Side-chain substitutions in a minibinder against a thioredoxin domain protein

The surface covered by the binder is made mostly of loops, with a few helix and strand residues, and mixes aromatic and aliphatic side chains with charged ones. It belongs to a thioredoxin domain-containing protein from a Marinimicrobia bacterium. All structures and binding outcomes described here are computed predictions, not measurements.

Target sequence: MLQRKNESYTLRFVHRLWIFGFFFCFNCGGFELRLITVDELLREVRSYRGEKAVLVNIWATWCKPCVDEFPMIVNLENTEKDLKVIFVSADFIDNKKEVKKFLIQQNLKEDLFIKNQKDQKFIDGLHKDWTGALPFTILFGKTTGKVVDYWEGKRSKKEFLAAIRKTIK

Starting binder, 70 residues: MKKPKEIFKEHVLKHKKYFKKELKKKGKKLSDKEFEEFVEEKGEKYEEDMLKRKKYDESFQLFPFERYLD

Predicted structure:
Amino acid sequence: MLQRKNESYTLRFVHRLWIFGFFFCFNCGGFELRLITVDELLREVRSYRGEKAVLVNIWATWCKPCVDEFPMIVNLENTEKDLKVIFVSADFIDNKKEVKKFLIQQNLKEDLFIKNQKDQKFIDGLHKDWTGALPFTILFGKTTGKVVDYWEGKRSKKEFLAAIRKTIK
Amino acid sequence: MKKPKEIFKEHVLKHKKYFKKELKKKGKKLSDKEFEEFVEEKGEKYEEDMLKRKKYDESFQLFPFERYLD
Repeated sequence: MLQRKNESYTLRFVHRLWIFGFFFCFNCGGFELRLITVDELLREVRSYRGEKAVLVNIWATWCKPCVDEFPMIVNLENTEKDLKVIFVSADFIDNKKEVKKFLIQQNLKEDLFIKNQKDQKFIDGLHKDWTGALPFTILFGKTTGKVVDYWEGKRSKKEFLAAIRKTIK
Repeated sequence: MKKPKEIFKEHVLKHKKYFKKELKKKGKKLSDKEFEEFVEEKGEKYEEDMLKRKKYDESFQLFPFERYLD
């Protein structure tokens, strides 16, 4: 009798695997550049509260100082415990191919974003003191999920590490 | 290093279809020549704004090109 009830559960389990397999294959393009608004970005940030500090970097393919510092920031996520890095491209949507090309060159595969919102709305929604200069870096505390530091312009690895270490606690 | 106005002009001209569409929404229908003249004028304003910030260093570029569509 227990075996026949388990057959019913086994059938539902098999259905669940096929459905998940189908969705996984449907989404298995390997790389996906996600369109994001500032509200969606802040929701992504809040999902790490209590688990990781979050470094958000706003960049663009045409922004030389953004591109110059980018590899160093990628490496920080690999070496700094309890840090999540989120890159958001400020390129216009018609530049998605160039954005994808750059991100592939950086060996990034997941959580890849391009802004899908008017520039000024995105700027105003992210931080009141952001003038729209790139790169823009903003740090959210691990415990509080609130802004603990931000800056405009390229910075050295040493400056990034100093800010991150104050934030991860 | 390119001057800020040249960065602005290159970007906006590269995305001409987008910016002309946004200008049309604001009631500005520009021929291609008129658009290039508009871009030149706004490029000067963009550079002026960037030069006000040069004290911070050459580590940044002003992002919201759409701000200049007024």

The binder's first helix lies against target W62, F92, D94 and N95. A loop near its C-terminus forms backbone hydrogen bonds with target G132, L134 and K154, and places binder F63 among target W62, A90, I123, W130 and L134. Every substitution is in the binder, and each trial is built on and compared with the current lead, initially the starting design.

Trial 1. P64Q is predicted to be tolerated, leaving the current lead unchanged. In the binder's loop, proline packs against target D119, I123 and G132. Glutamine keeps the last two and hydrogen bonds to target Q120, while binder R67 loses its bond to the backbone of target T131. The gains and losses may cancel.

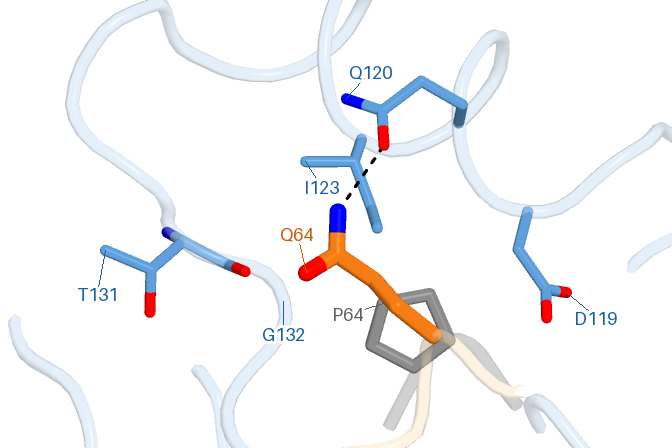
P64Q, with the old side chain in gray, the new one in orange, and target residues including D119, Q120, I123 and G132 in blue. The close-ups each come from a single predicted structure, whose polar contacts are dashed; the description keeps to bonds found in a majority of the models.

Trial 2. F65K comes out behind in the prediction and is dropped. The loop phenylalanine rests against target W62, whereas the lysine variant cannot be placed on the target with confidence. A flexible, charged side chain is probably a poor partner for the tryptophan ring.

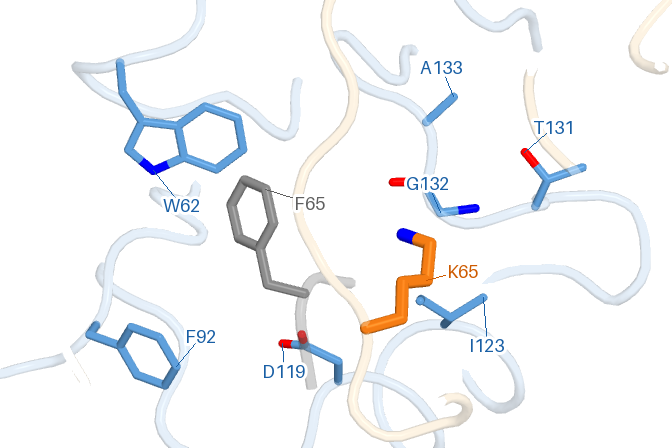
F65K, shown with target W62, F92 and nearby residues.

Trial 3. P64Y is predicted to bind more tightly and becomes the current lead. Tyrosine retains proline's packing against target D119 and I123, gives up G132, and both packs against and hydrogen bonds to Q120. Binder R67 loses its bonds to target Q120 and T131. Since glutamine also bonded to Q120 without benefit, the ring's broader packing may be the difference.

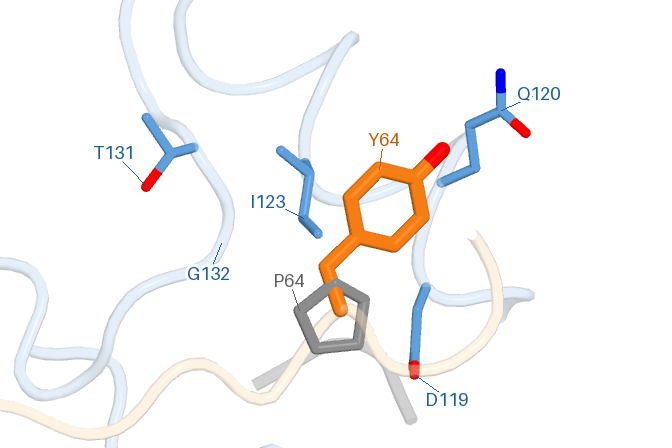
P64Y beside target D119, Q120, I123 and G132.

Trial 4. F65L is computed to be unfavorable and is not kept. Leucine preserves hydrophobic character, yet no reliable binding arrangement emerges. Taken with the lysine result, this suggests that the contact with target W62 benefits from a large, flat aromatic ring.

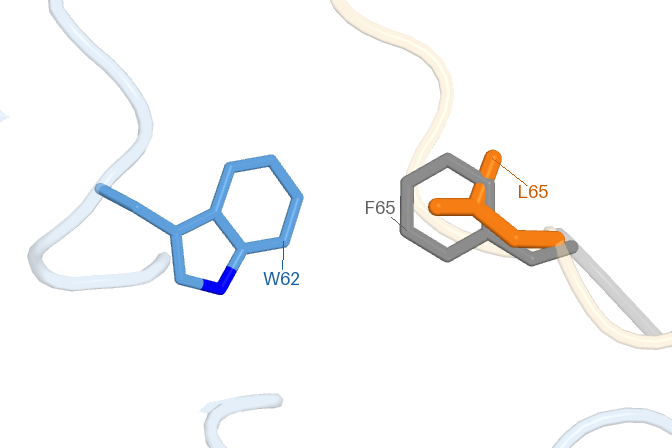
F65L next to target W62.

Trial 5. R53Y+L62F+E66D is predicted to be damaging and is discarded. In the current lead's loop region, R53 hydrogen bonds to target T131 and forms a salt bridge with E152, binder L62 packs against target G132 and A133, and binder E66 lies near the like charge of target D119. The variant's placement is uncertain. Losing the salt bridge could contribute, but the three effects cannot be separated.

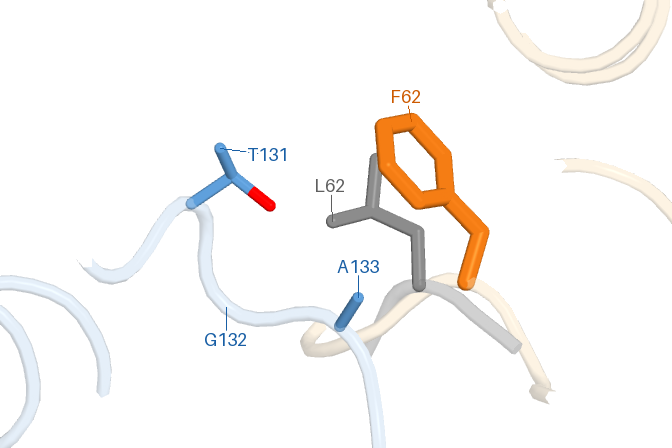
L62F with target T131, G132 and A133.

Trial 6. H11Q+Q61M+Y64P comes out far ahead in the prediction and becomes the current lead. On the helix, Q11 packs against target W62, where histidine touched F92. In the loop, M61 keeps glutamine's backbone bond to target L134 and its contact with P65, and adds W62 and C63, a nonpolar patch that plausibly suits methionine. The restored proline trades tyrosine's contacts with target Q120 for G132. Binder K14 gains a salt bridge to target E98, while binder E66 and R67 regain bonds to target D119 and Q120, respectively. Only Q11 and M61 now differ from the start, and their separate contributions are unknown.

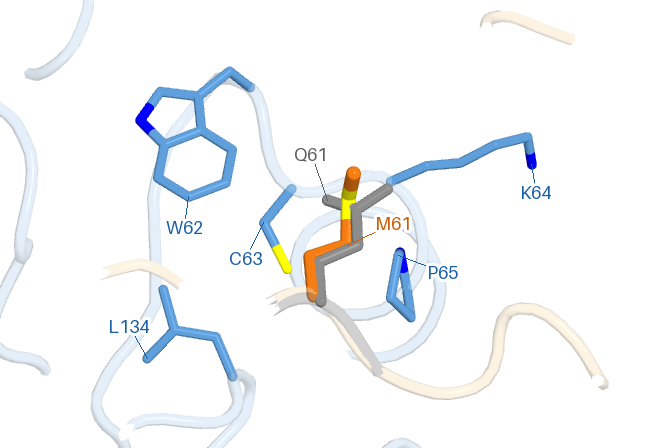
Q61M among target W62, C63, P65 and L134.

Trial 7. F63N is predicted to bind much more weakly and is rejected. The loop phenylalanine contacts target W62, A90, K115, D119, I123, W130, G132 and L134. Asparagine keeps the backbone bond to G132 but packs only against W62 and L134, and binder P64 loses contact with target G132. A small polar amide apparently cannot fill this largely hydrophobic pocket.

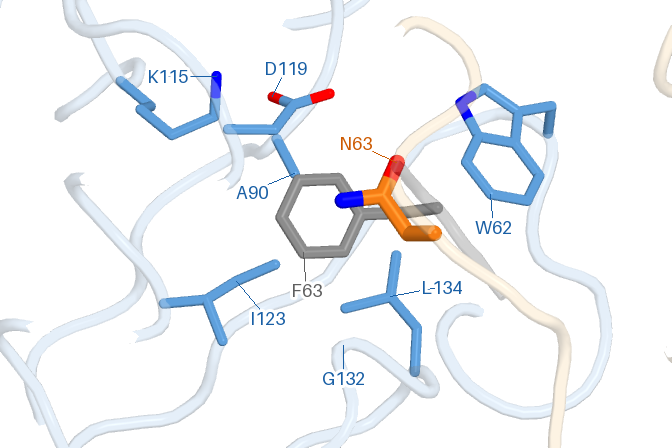
F63N with target W62, A90, I123, L134 and their neighbors.

Trial 8. For P64I, the computed effect is strongly unfavorable, so proline stays. Isoleucine touches the same target residues, D119, I123 and G132, so local contacts do not explain the result. Elsewhere, some packing is gained, but binder K14, S59 and F60 lose their links to target E98, K154 and A133, respectively. The branched side chain may shift how the loop sits.

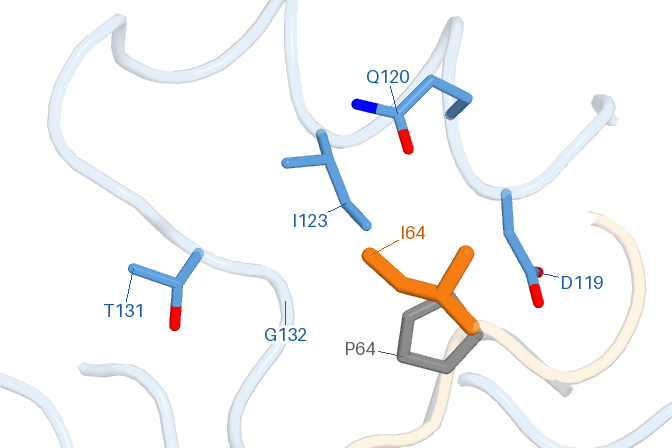
P64I beside target D119, I123 and G132.

Trial 9. I7L+F60M+R67Q falls far behind in the prediction and is set aside. Helix residue 7 still packs against target W62, and loop residue 60 extends its contacts from target A133 to E152 and G153. Glutamine at 67, however, only grazes target Q120, where arginine bonded to both Q120 and the T131 backbone. Binder L62 and P64 also lose some packing. The missing bonds are a plausible cause, though no substitution is isolated.

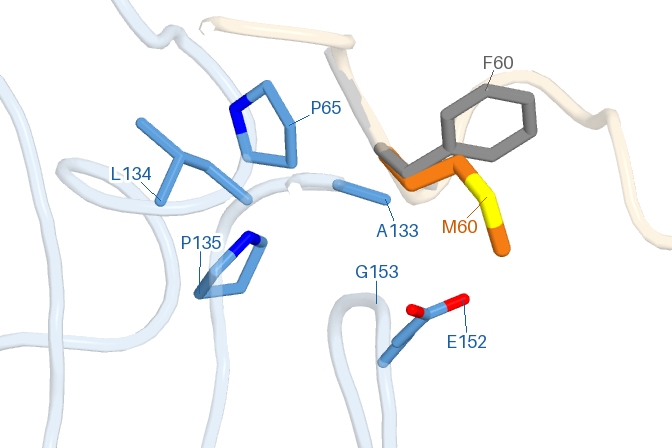
F60M near target A133, E152 and G153.

Trial 10. K14R+R53E+R67L is predicted to be highly damaging, and the current lead stands. On the helix, R14 keeps lysine's links to target N95 and E98 and adds a bond to the D94 backbone. E53 makes no lasting contact, having put a negative charge where arginine paired with target E152. The leucine side chain at 67 cannot bond to target Q120 or T131. These losses probably outweigh any gain on the helix.

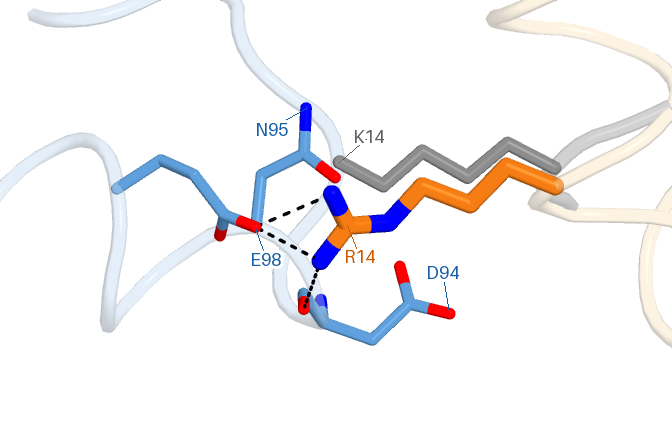
K14R with target D94, N95 and E98.

Trial 11. With H15M, the binder is predicted to bind more weakly, so the substitution is dropped. This helix histidine packs against target F92 and hydrogen bonds to D94; methionine packs against both without the bond. Binder F65 gains contacts, but binder K14 loses its salt bridge and Y18 leaves target F92. The position may prefer a side chain able to hydrogen bond.

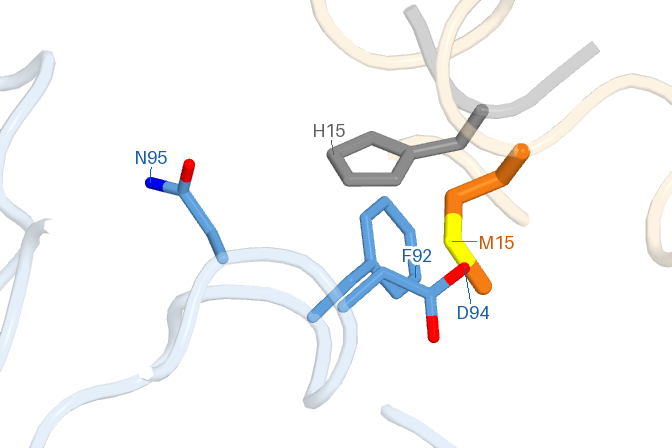
H15M facing target F92, D94 and N95.

Trial 12. H15N is predicted to be advantageous and is carried forward as the current lead. Asparagine still packs against target F92 but hydrogen bonds to N95 instead of D94. Binder K14 now packs against target N95 rather than bonding to it. A compact amide seems to suit this boundary between aromatic and polar surface.

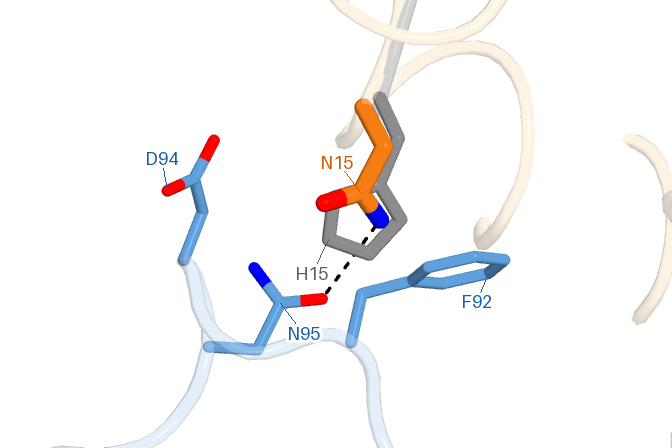
H15N facing target F92, D94 and N95.

Trial 13. N15I+F19P+F63N is computed to be very unfavorable and is discarded. No dependable complex is obtained. In the current lead, binder N15 and F19 pack against target F92, N15 bonds to target N95, and binder F63 fills the pocket. Isoleucine lacks the amide and proline tends to disrupt helices, but F63N, already very damaging alone in the prediction, could be sufficient.

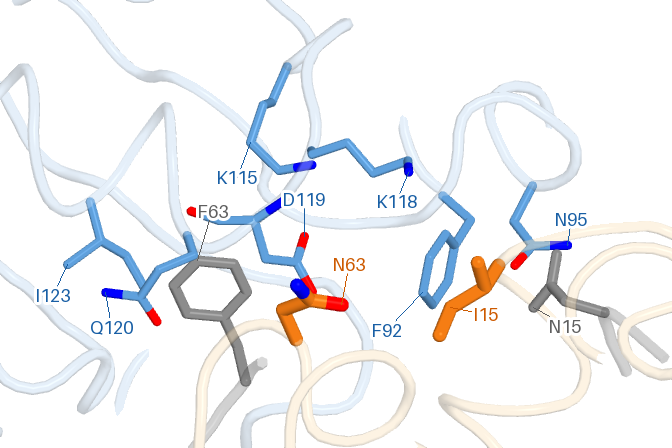
F63N and N15I, with the variant laid onto the earlier design's pose, near target F92, N95, D119 and I123.

Trial 14. The prediction puts N15F+S59E+P64R far behind, and it is not retained. F15 packs against target F92, D94 and N95 but lacks asparagine's hydrogen bond, and binder K14 loses its salt bridge. E59 preserves the backbone bond to target K154. R64 keeps target I123, leaves D119 and G132, and bonds to the T131 backbone, which binder R67 releases. Either the helix or the loop could be responsible.

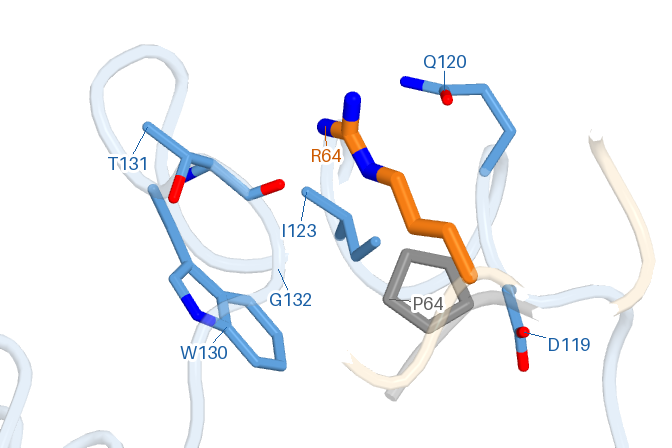
P64R with target D119, I123, T131 and G132.

Trial 15. M61L+L62F+P64G is predicted to bind far more weakly and is rejected. Leucine at 61 keeps methionine's contacts except for target P65, and phenylalanine at 62 touches target A133 as leucine did. Glycine makes a backbone bond to target D119 but loses all of proline's packing. Reduced packing and a more flexible loop may share the cost.

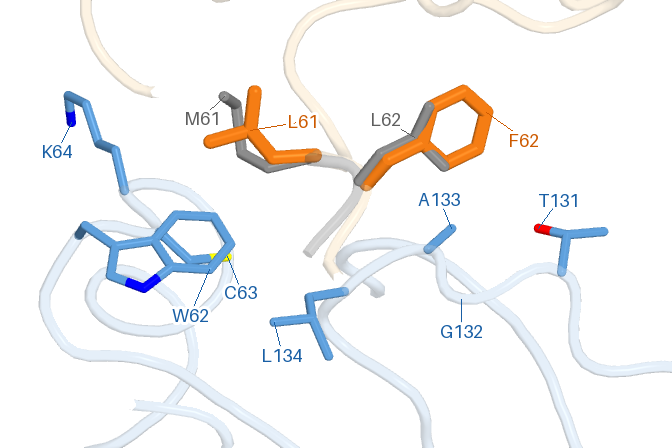
M61L and L62F with target W62, C63, A133 and L134.

Trial 16. K14Y+E66K+R67H is predicted to be severely damaging and is dropped. The variant has no well-defined position on the target. Lysine at 66 might seem a better neighbor than glutamate for target D119, but E66 also packs against that residue and bonds to its backbone. Tyrosine cannot reproduce binder K14's salt bridge to target E98, and histidine lacks arginine's reach. Which change matters most is unresolved.

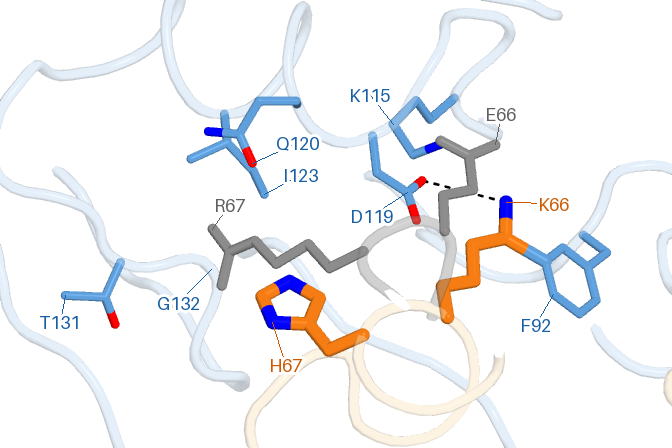
E66K and R67H near target D119, Q120 and T131.

Trial 17. E22Q+S59A+E66Q comes out far behind in the prediction, so the current lead remains. On the helix, neutralizing E22 removes its salt bridge to target K118. In the loop, A59 loses the backbone bond to target K154, and Q66 no longer holds target D119. Binder L62 gains packing, but M61 and P64 lose some. Any relief of charge repulsion apparently fails to offset these losses.

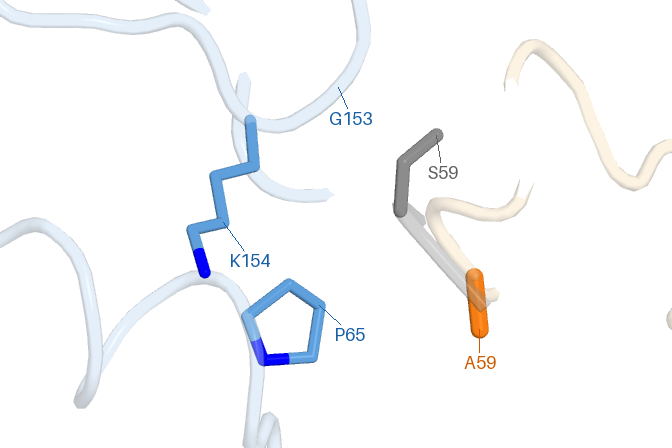
S59A with target P65, G153 and K154.

Trial 18. R53A is computed to be unfavorable and is not adopted. Alanine reaches neither target T131 nor E152, and a new contact between binder E66 and target F92 does not compensate. This single substitution suggests that arginine's hydrogen bond and salt bridge contribute to predicted binding.

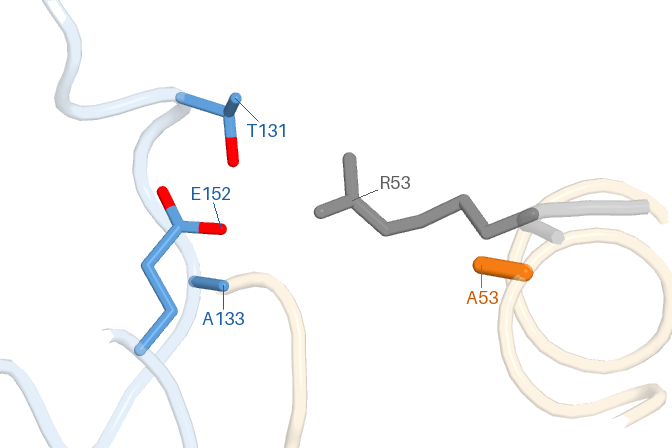
R53A beside target T131, A133 and E152.

The best design is that of trial 12, carrying H11Q+H15N+Q61M. It comes out far ahead of the start in the prediction, with a confidently modelled interface.

Final binder: MKKPKEIFKEQVLKNKKYFKKELKKKGKKLSDKEFEEFVEEKGEKYEEDMLKRKKYDESFMLFPFERYLD

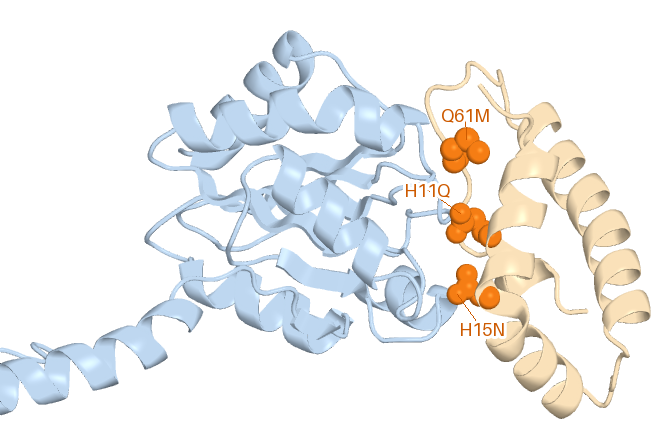
The final complex, with the target in pale blue, the binder in pale orange, and side chains that differ from the start as orange spheres.

For this target, the predictions favor a binder loop held by backbone hydrogen bonds, with phenylalanine at 63 filling the hydrophobic pocket and another at 65 against target W62 and F92. Methionine at binder position 61 and glutamine at 11 are favored as a pair, both touching target W62. Proline at 64 suits the final loop, although tyrosine outperforms it in the starting design. On the helix, the predictions favor asparagine at 15, between target F92 and N95, and arginine is preferred at loop position 53, opposite target E152. Binder K14, E22, E66 and R67 supply polar links that appear worth keeping, though they are changed only in combinations. The clearest choices to avoid are a small polar residue at binder position 63, lysine or leucine at 65, isoleucine at 64, methionine at 15 and alanine at 53.